The starting design is a nanobody (VHH) set against the N-terminal strand and a nearby helix of a DUF302 domain-containing protein from Campylobacterales.

Target sequence: MVYIEKSEKSVQEVVDKIQEIIPNYKFGVQHIHNIKETLISKGIDFKNECQVLDVCNPKVANEFLTTDMSLSSIMPCKISIYEEDGETLIAMNSLAQLVDDINPDLTDIAQTTQKTILEIIKEAI

Starting nanobody: QLQLVETGGGLVKPGGSLRLSCVVSGFTSGHYLMAWVRQAPGKELEWVSSINPTDGFAYYEDSVKGRFTISTDNAKNTLYLQMSSLKPEDTAVYYCARSRYFWHVDGIDHWGQGTQVTVSS

Predicted structure:
Amino acid sequence: MVYIEKSEKSVQEVVDKIQEIIPNYKFGVQHIHNIKETLISKGIDFKNECQVLDVCNPKVANEFLTTDMSLSSIMPCKISIYEEDGETLIAMNSLAQLVDDINPDLTDIAQTTQKTILEIIKEAI
Amino acid sequence: QLQLVETGGGLVKPGGSLRLSCVVSGFTSGHYLMAWVRQAPGKELEWVSSINPTDGFAYYEDSVKGRFTISTDNAKNTLYLQMSSLKPEDTAVYYCARSRYFWHVDGIDHWGQGTQVTVSS
Repeated sequence: MVYIEKSEKSVQEVVDKIQEIIPNYKFGVQHIHNIKETLISKGIDFKNECQVLDVCNPKVANEFLTTDMSLSSIMPCKISIYEEDGETLIAMNSLAQLVDDINPDLTDIAQTTQKTILEIIKEAI
Repeated sequence: QLQLVETGGGLVKPGGSLRLSCVVSGFTSGHYLMAWVRQAPGKELEWVSSINPTDGFAYYEDSVKGRFTISTDNAKNTLYLQMSSLKPEDTAVYYCARSRYFWHVDGIDHWGQGTQVTVSS
């Protein structure tokens, strides 16, 4: 299940806003994947803005991984900010569902973590 | 055809409670969220609450947080809004809705007919 939301800001404005506010939630942006730039660099004429943020709270990551290292397959959490039909959209997979499918013992922590990431998105859009 | 039918509205005194129900019927596919939205007399449509039926995650507009609870019963294809500590400013027509977006009314692609909630002495 994917959460999708829209913003009146540009893709870059949303990305910049997330980077500004995310430390207040004890998360950080580990990496930004600029998909448009990557595809163009490989000779593909890709026109839509698309940036994917890898976000992480190190304490939450440690709790997940010390319990079940297989959760590294769905970490860090990703926030996708992209252009579709002239609109800026923000997408995130349900962390609660992804974690529940792998290790349901950690679903409560995943629900709390998901709420925090959705609050970051709400403030940035 | 997707159909949404709301029930449970009525007249209630301040401080009272009501439970709204929405029966969902017809075909649905793809990603969707369920929402309650409301329109008070002379005002714009206001998002109240949304829920993801798949993972149960719910979110609320600030003025109703702590007073309203959204829930689903997937076995009955029914969405609920439990309202408590009702105030006169909660007076509105309440609509059950299907939405692409979690917080914006712009994502709504299907509406119910609405049910009137009136909170007055």

Numbering is sequential along each chain and follows no antibody scheme. The binder's CDR3 runs along target Y3 to K6 and reaches the helix around L118 to K122. CDR1 covers target M1 and V2, while CDR2 spans from the N-terminus to the same helix.

All structures and binding outcomes here are computed predictions, untested by experiment. Each round compares one binder substitution with the reference, the best design so far, which is initially the starting design.

## Round 1: H104F

H104F, in CDR3, makes the nanobody far less likely to bind, by the model. The histidine hydrogen bonds to target E5 and lies against E5 and K6, whereas the variant cannot be placed reliably on the target. Phenylalanine offers a ring but no polar side-chain atoms, so losing the hydrogen bond is a plausible cause. H104 stays.

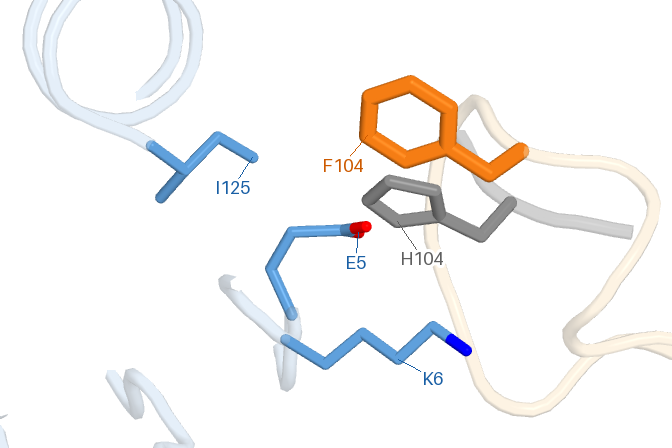
H104F is shown with target E5, K6 and I125, the old side chain in gray, the new one in orange and the target residues in blue. Here and below, any dashes link polar atoms that lie close in one sampled model; only those that persist from model to model count as bonds in the text.

## Round 2: H31N

With H31N in CDR1, the model rates the design more likely to bind. Both side chains rest on target M1 and V2, but asparagine adds a hydrogen bond to the V2 backbone. Its amide probably helps fasten CDR1 to the start of the strand. This variant becomes the reference.

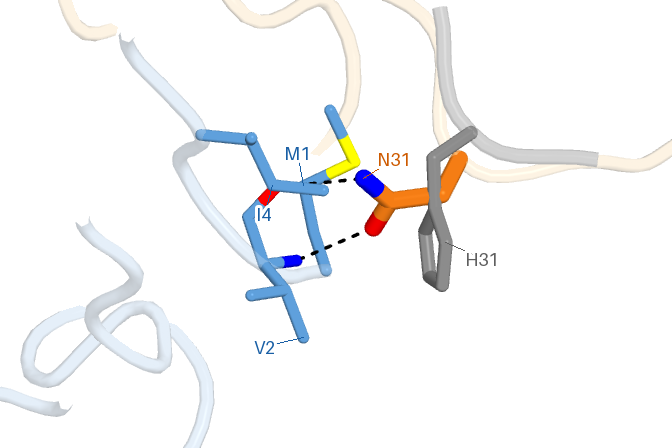
H31N is shown beside target M1, V2 and I4.

## Round 3: F57T

The CDR2 substitution F57T lowers the predicted likelihood of binding. Phenylalanine lies across target Y3, K115 and L118, and threonine exchanges these contacts for a hydrogen bond to Q114. Elsewhere, binder Y101 parts from target L89, and binder H104 from target K6. The new polar contact apparently cannot replace the ring's broad nonpolar surface, and F57 is retained.

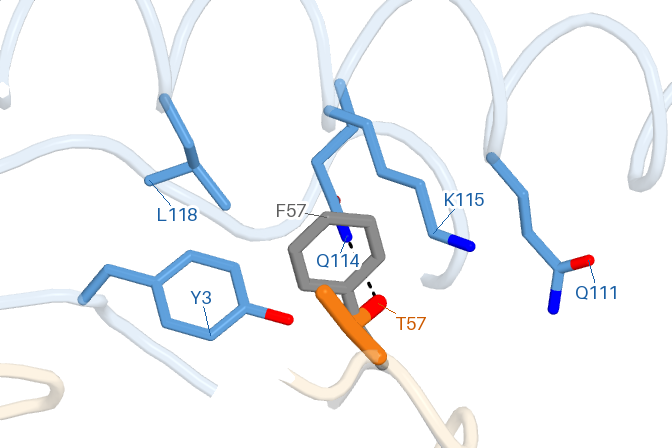
F57T appears with target Y3, Q111, Q114, K115 and L118.

## Round 4: F102N

F102N, in CDR3, is less likely to bind than the reference, according to the model. Asparagine keeps the backbone hydrogen bond to target E5 but loses the ring's packing against Y3. Nearby contacts rearrange: binder Y59 engages target Y3, binder F57 trades target L118 for Q111, and binder W103 loses its backbone hydrogen bond to E5. The phenylalanine may therefore help seat both CDR2 and CDR3, and it is kept.

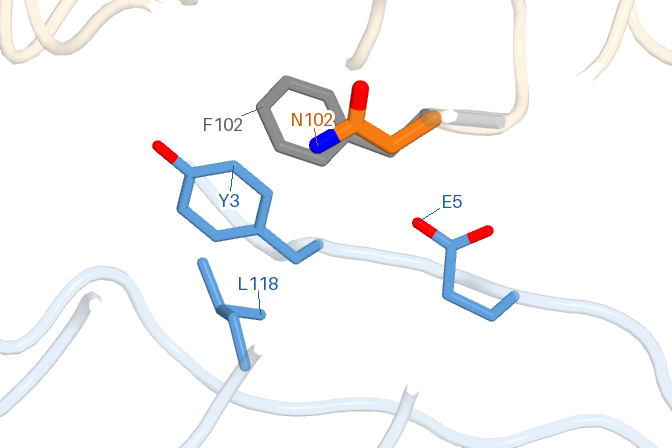
F102N is drawn with target Y3, E5 and L118.

## Round 5: Y101N

Binding becomes far less likely in the model with Y101N. In the reference, this CDR3 tyrosine spreads over target I4, E5, K6 and L89. The variant yields no dependable structure of the complex, but asparagine is presumably too short and polar to cover that patch. The reference is unchanged.

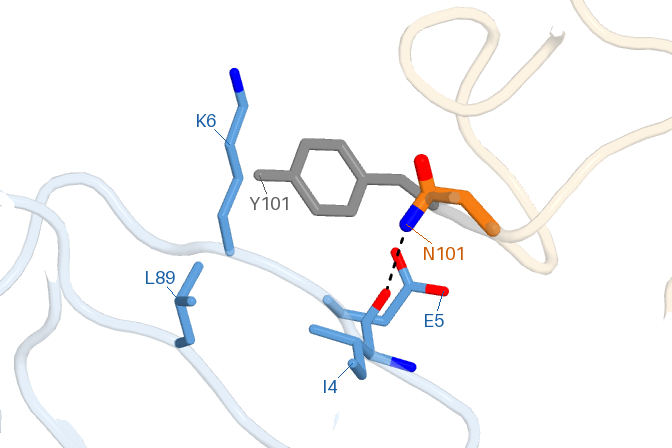
Target I4, E5, K6 and L89 are shown around Y101N.

## Round 6: N52F

The model judges N52F, in CDR2, far less likely to bind. Asparagine fits against target M1 and Y3 and hydrogen bonds to Y3. With phenylalanine, the nanobody's position is uncertain. Loss of the hydrogen bond is a likely contributor, although this round alone cannot separate that from added bulk. N52 remains.

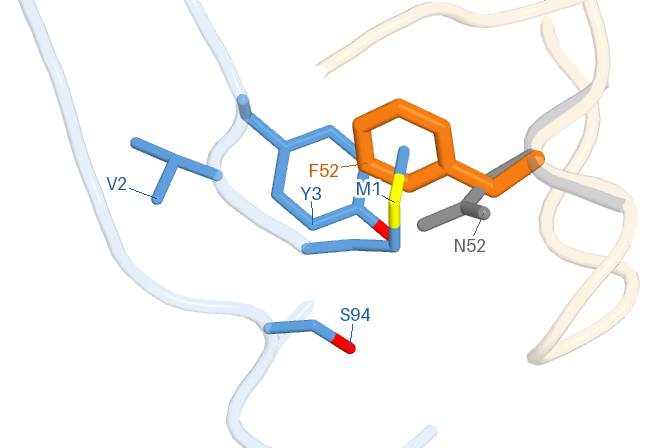
N52F is shown near target M1, V2, Y3 and S94.

## Round 7: L33W

L33W, in CDR1, leaves the design less likely to bind, as modelled. Leucine contacts target M1 and Y3, and tryptophan reaches V2 as well. However, binder N31 no longer packs against M1, and binder N52 loses its packing with M1 and Y3. The large indole seems to gain surface by displacing its neighbours, and it is not carried forward.

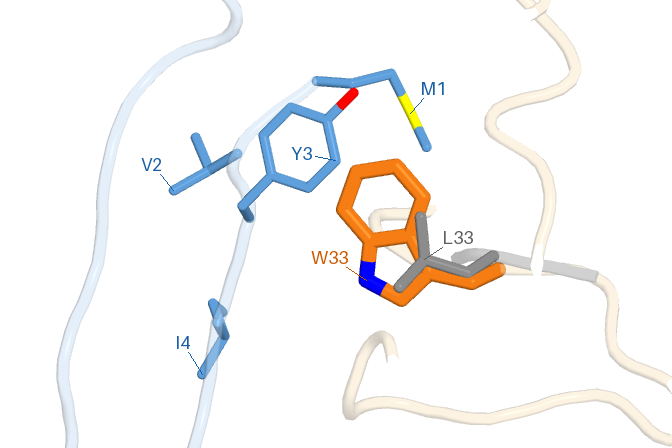
L33W appears alongside target M1, V2, Y3 and I4.

## Round 8: N52V

With N52V, the computed chance of binding falls sharply. No trustworthy arrangement replaces the one in which asparagine meets target M1 and Y3. Valine is much smaller than phenylalanine yet also fares badly, which points to their shared inability to hydrogen bond to Y3 more than to size. The reference keeps N52.

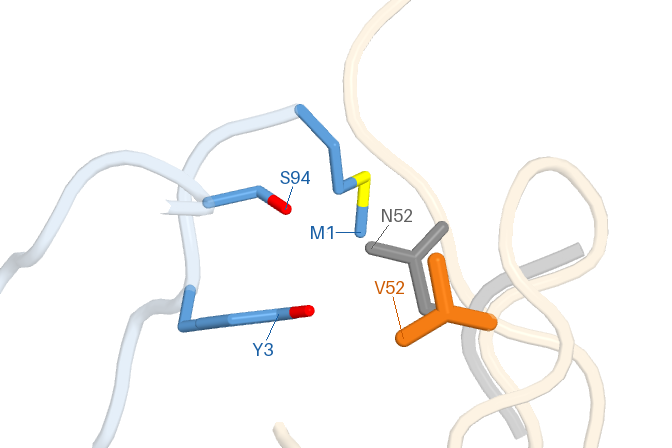
N52V is drawn beside target M1, Y3 and S94.

## Round 9: W103R

The CDR3 variant W103R is predicted to be less likely to bind. Tryptophan bridges target E5 on the strand and L118, I121, K122 and I125 at the helix end. Arginine forms a salt bridge with E5 and a hydrogen bond to the L118 backbone, but it packs only against K122, close to that residue's positive charge. Binder D62 also gains a salt bridge with K122. These polar gains appear not to offset the lost hydrophobic contact and the charge repulsion, so W103 stays.

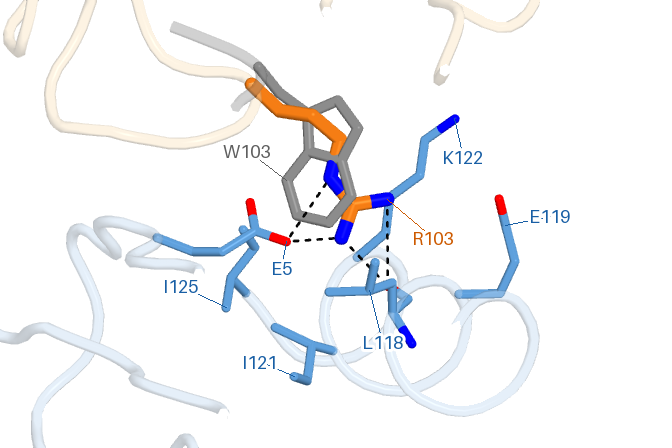
W103R is shown with target E5, L118, E119, I121, K122 and I125.

## Round 10: L33M

L33M makes binding more likely, by the model. Leucine touches target M1 and Y3, while methionine in this structure contacts only Y3. The gains lie in CDR3, where binder F102 adds a main-chain hydrogen bond with target I4 and binder H104 adds a backbone hydrogen bond to E5. A flexible, unbranched side chain may let CDR3 settle better along the strand. The reference now carries H31N+L33M.

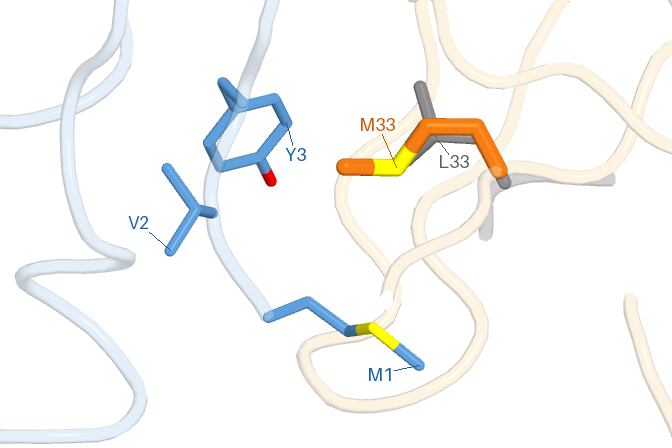
L33M is pictured with target M1, V2 and Y3.

## Round 11: H104S

H104S is about as likely to bind as the reference in the model. Serine gives up histidine's packing against target E5 but preserves both the side-chain and backbone hydrogen bonds to it. Together with H104F, this suggests that hydrogen bonding matters more here than a ring does. With no clear gain, H104 is retained.

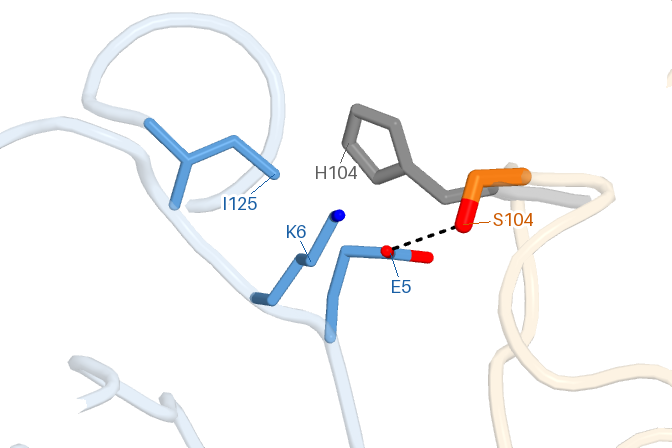
H104S appears next to target E5, K6 and I125.

## Round 12: Y59S

The predicted likelihood of binding rises with Y59S, in CDR2. Tyrosine leans on target K122, whereas serine only grazes it. The contacts do not explain the improvement, though it implies that this packing is dispensable. The reference becomes H31N+L33M+Y59S.

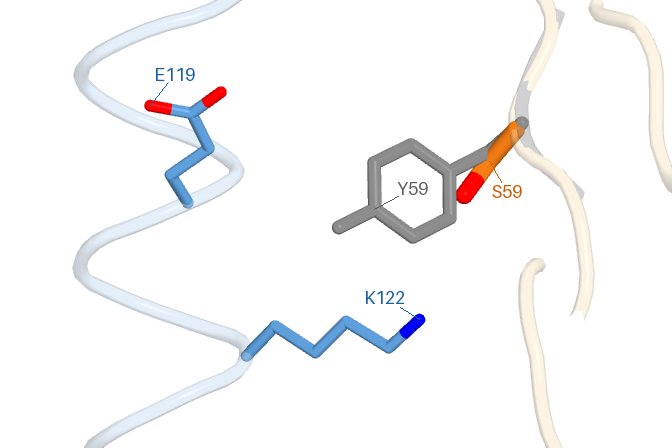
Y59S is shown with target E119 and K122.

## Round 13: Y101M

Y101M gives a design that the model finds less likely to bind. Methionine maintains the tyrosine's contacts with target I4, E5 and K6 but misses L89. The setback is milder than with asparagine, consistent with a patch that favors a large nonpolar surface and is covered more fully by the aromatic ring. Y101 is kept.

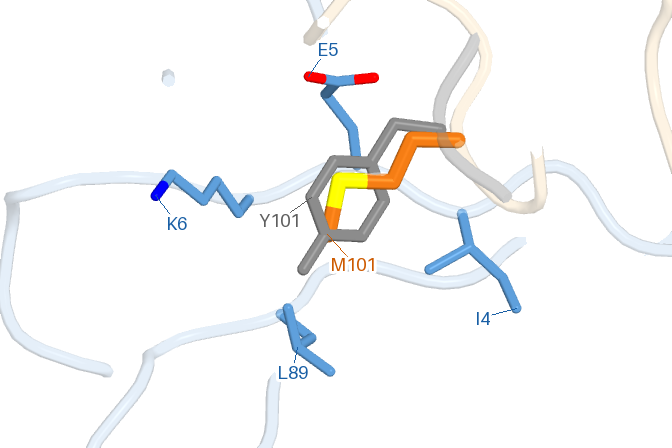
Y101M is drawn with target I4, E5, K6 and L89.

## Round 14: M33L

M33L restores the starting residue and makes the nanobody less likely to bind, by the model. Here both methionine and leucine contact target M1 and Y3, and the variant even adds contact between binder T54 and target Q97. The contacts thus offer no clear reason, but the preference agrees with round 10 and persists alongside S59. M33 stays.

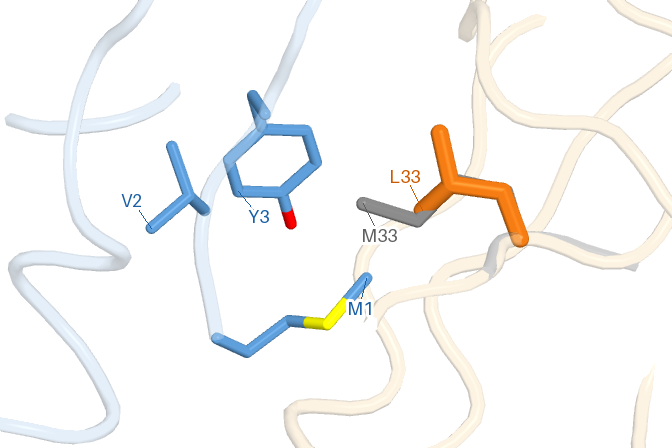
M33L appears with target M1, V2 and Y3.

## Round 15: R100Y

R100Y, in CDR3, leaves the modelled likelihood of binding essentially unchanged. Arginine forms a salt bridge with target E84, while tyrosine instead rests against I4. The nonpolar contact may roughly compensate for the lost charge pair, or neither may contribute much. The reference keeps R100.

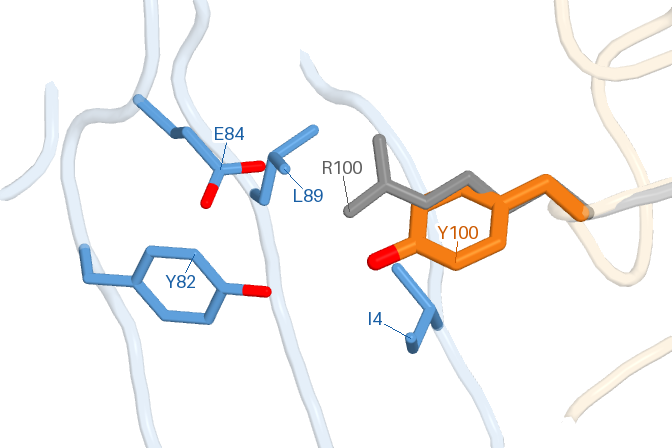
R100Y is shown among target I4, Y82, E84 and L89.

## The final design and what the target favors

The best design of the series is H31N+L33M+Y59S. By the model, it is far more likely to bind than the starting design, and its interface is predicted with confidence.

Final nanobody: QLQLVETGGGLVKPGGSLRLSCVVSGFTSGNYMMAWVRQAPGKELEWVSSINPTDGFASYEDSVKGRFTISTDNAKNTLYLQMSSLKPEDTAVYYCARSRYFWHVDGIDHWGQGTQVTVSS

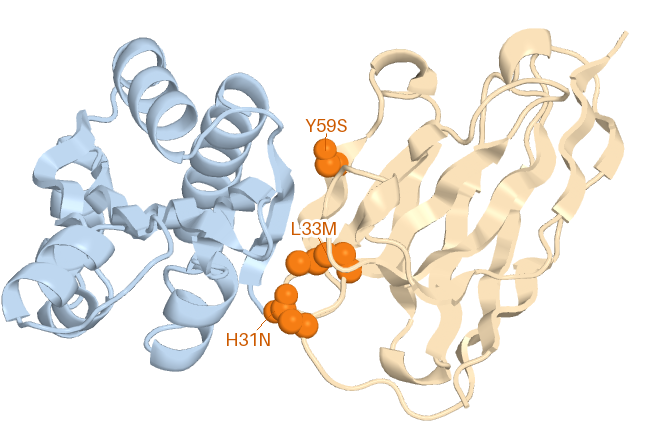
The whole final complex is shown with the target in pale blue, the binder in pale orange and the side chains that differ from the start as orange spheres.

The predictions favor a binder that hydrogen bonds along the target's N-terminal strand and covers the adjoining nonpolar surface with aromatic side chains. Binder Y101 lies over target I4 to K6 and L89, F102 over Y3, W103 between E5 and the helix end, and F57 across Y3, K115 and L118.

Around these rings, the model prefers compact hydrogen-bonding residues: binder N52 for target Y3, N31 for the V2 backbone, and histidine or serine at 104 for E5. Methionine is favored at binder position 33 and serine over tyrosine at 59, while 100 accepts arginine or tyrosine. Binder D55 hydrogen bonds to target Y3, S94 and Q114, and binder D106 pairs with target K6, but neither is tested by substitution.

The predictions argue against nonpolar side chains at binder positions 52 and 104, a bulky ring at 33, and smaller or more polar replacements for the central aromatics, including a positive charge at 103 beside target K122.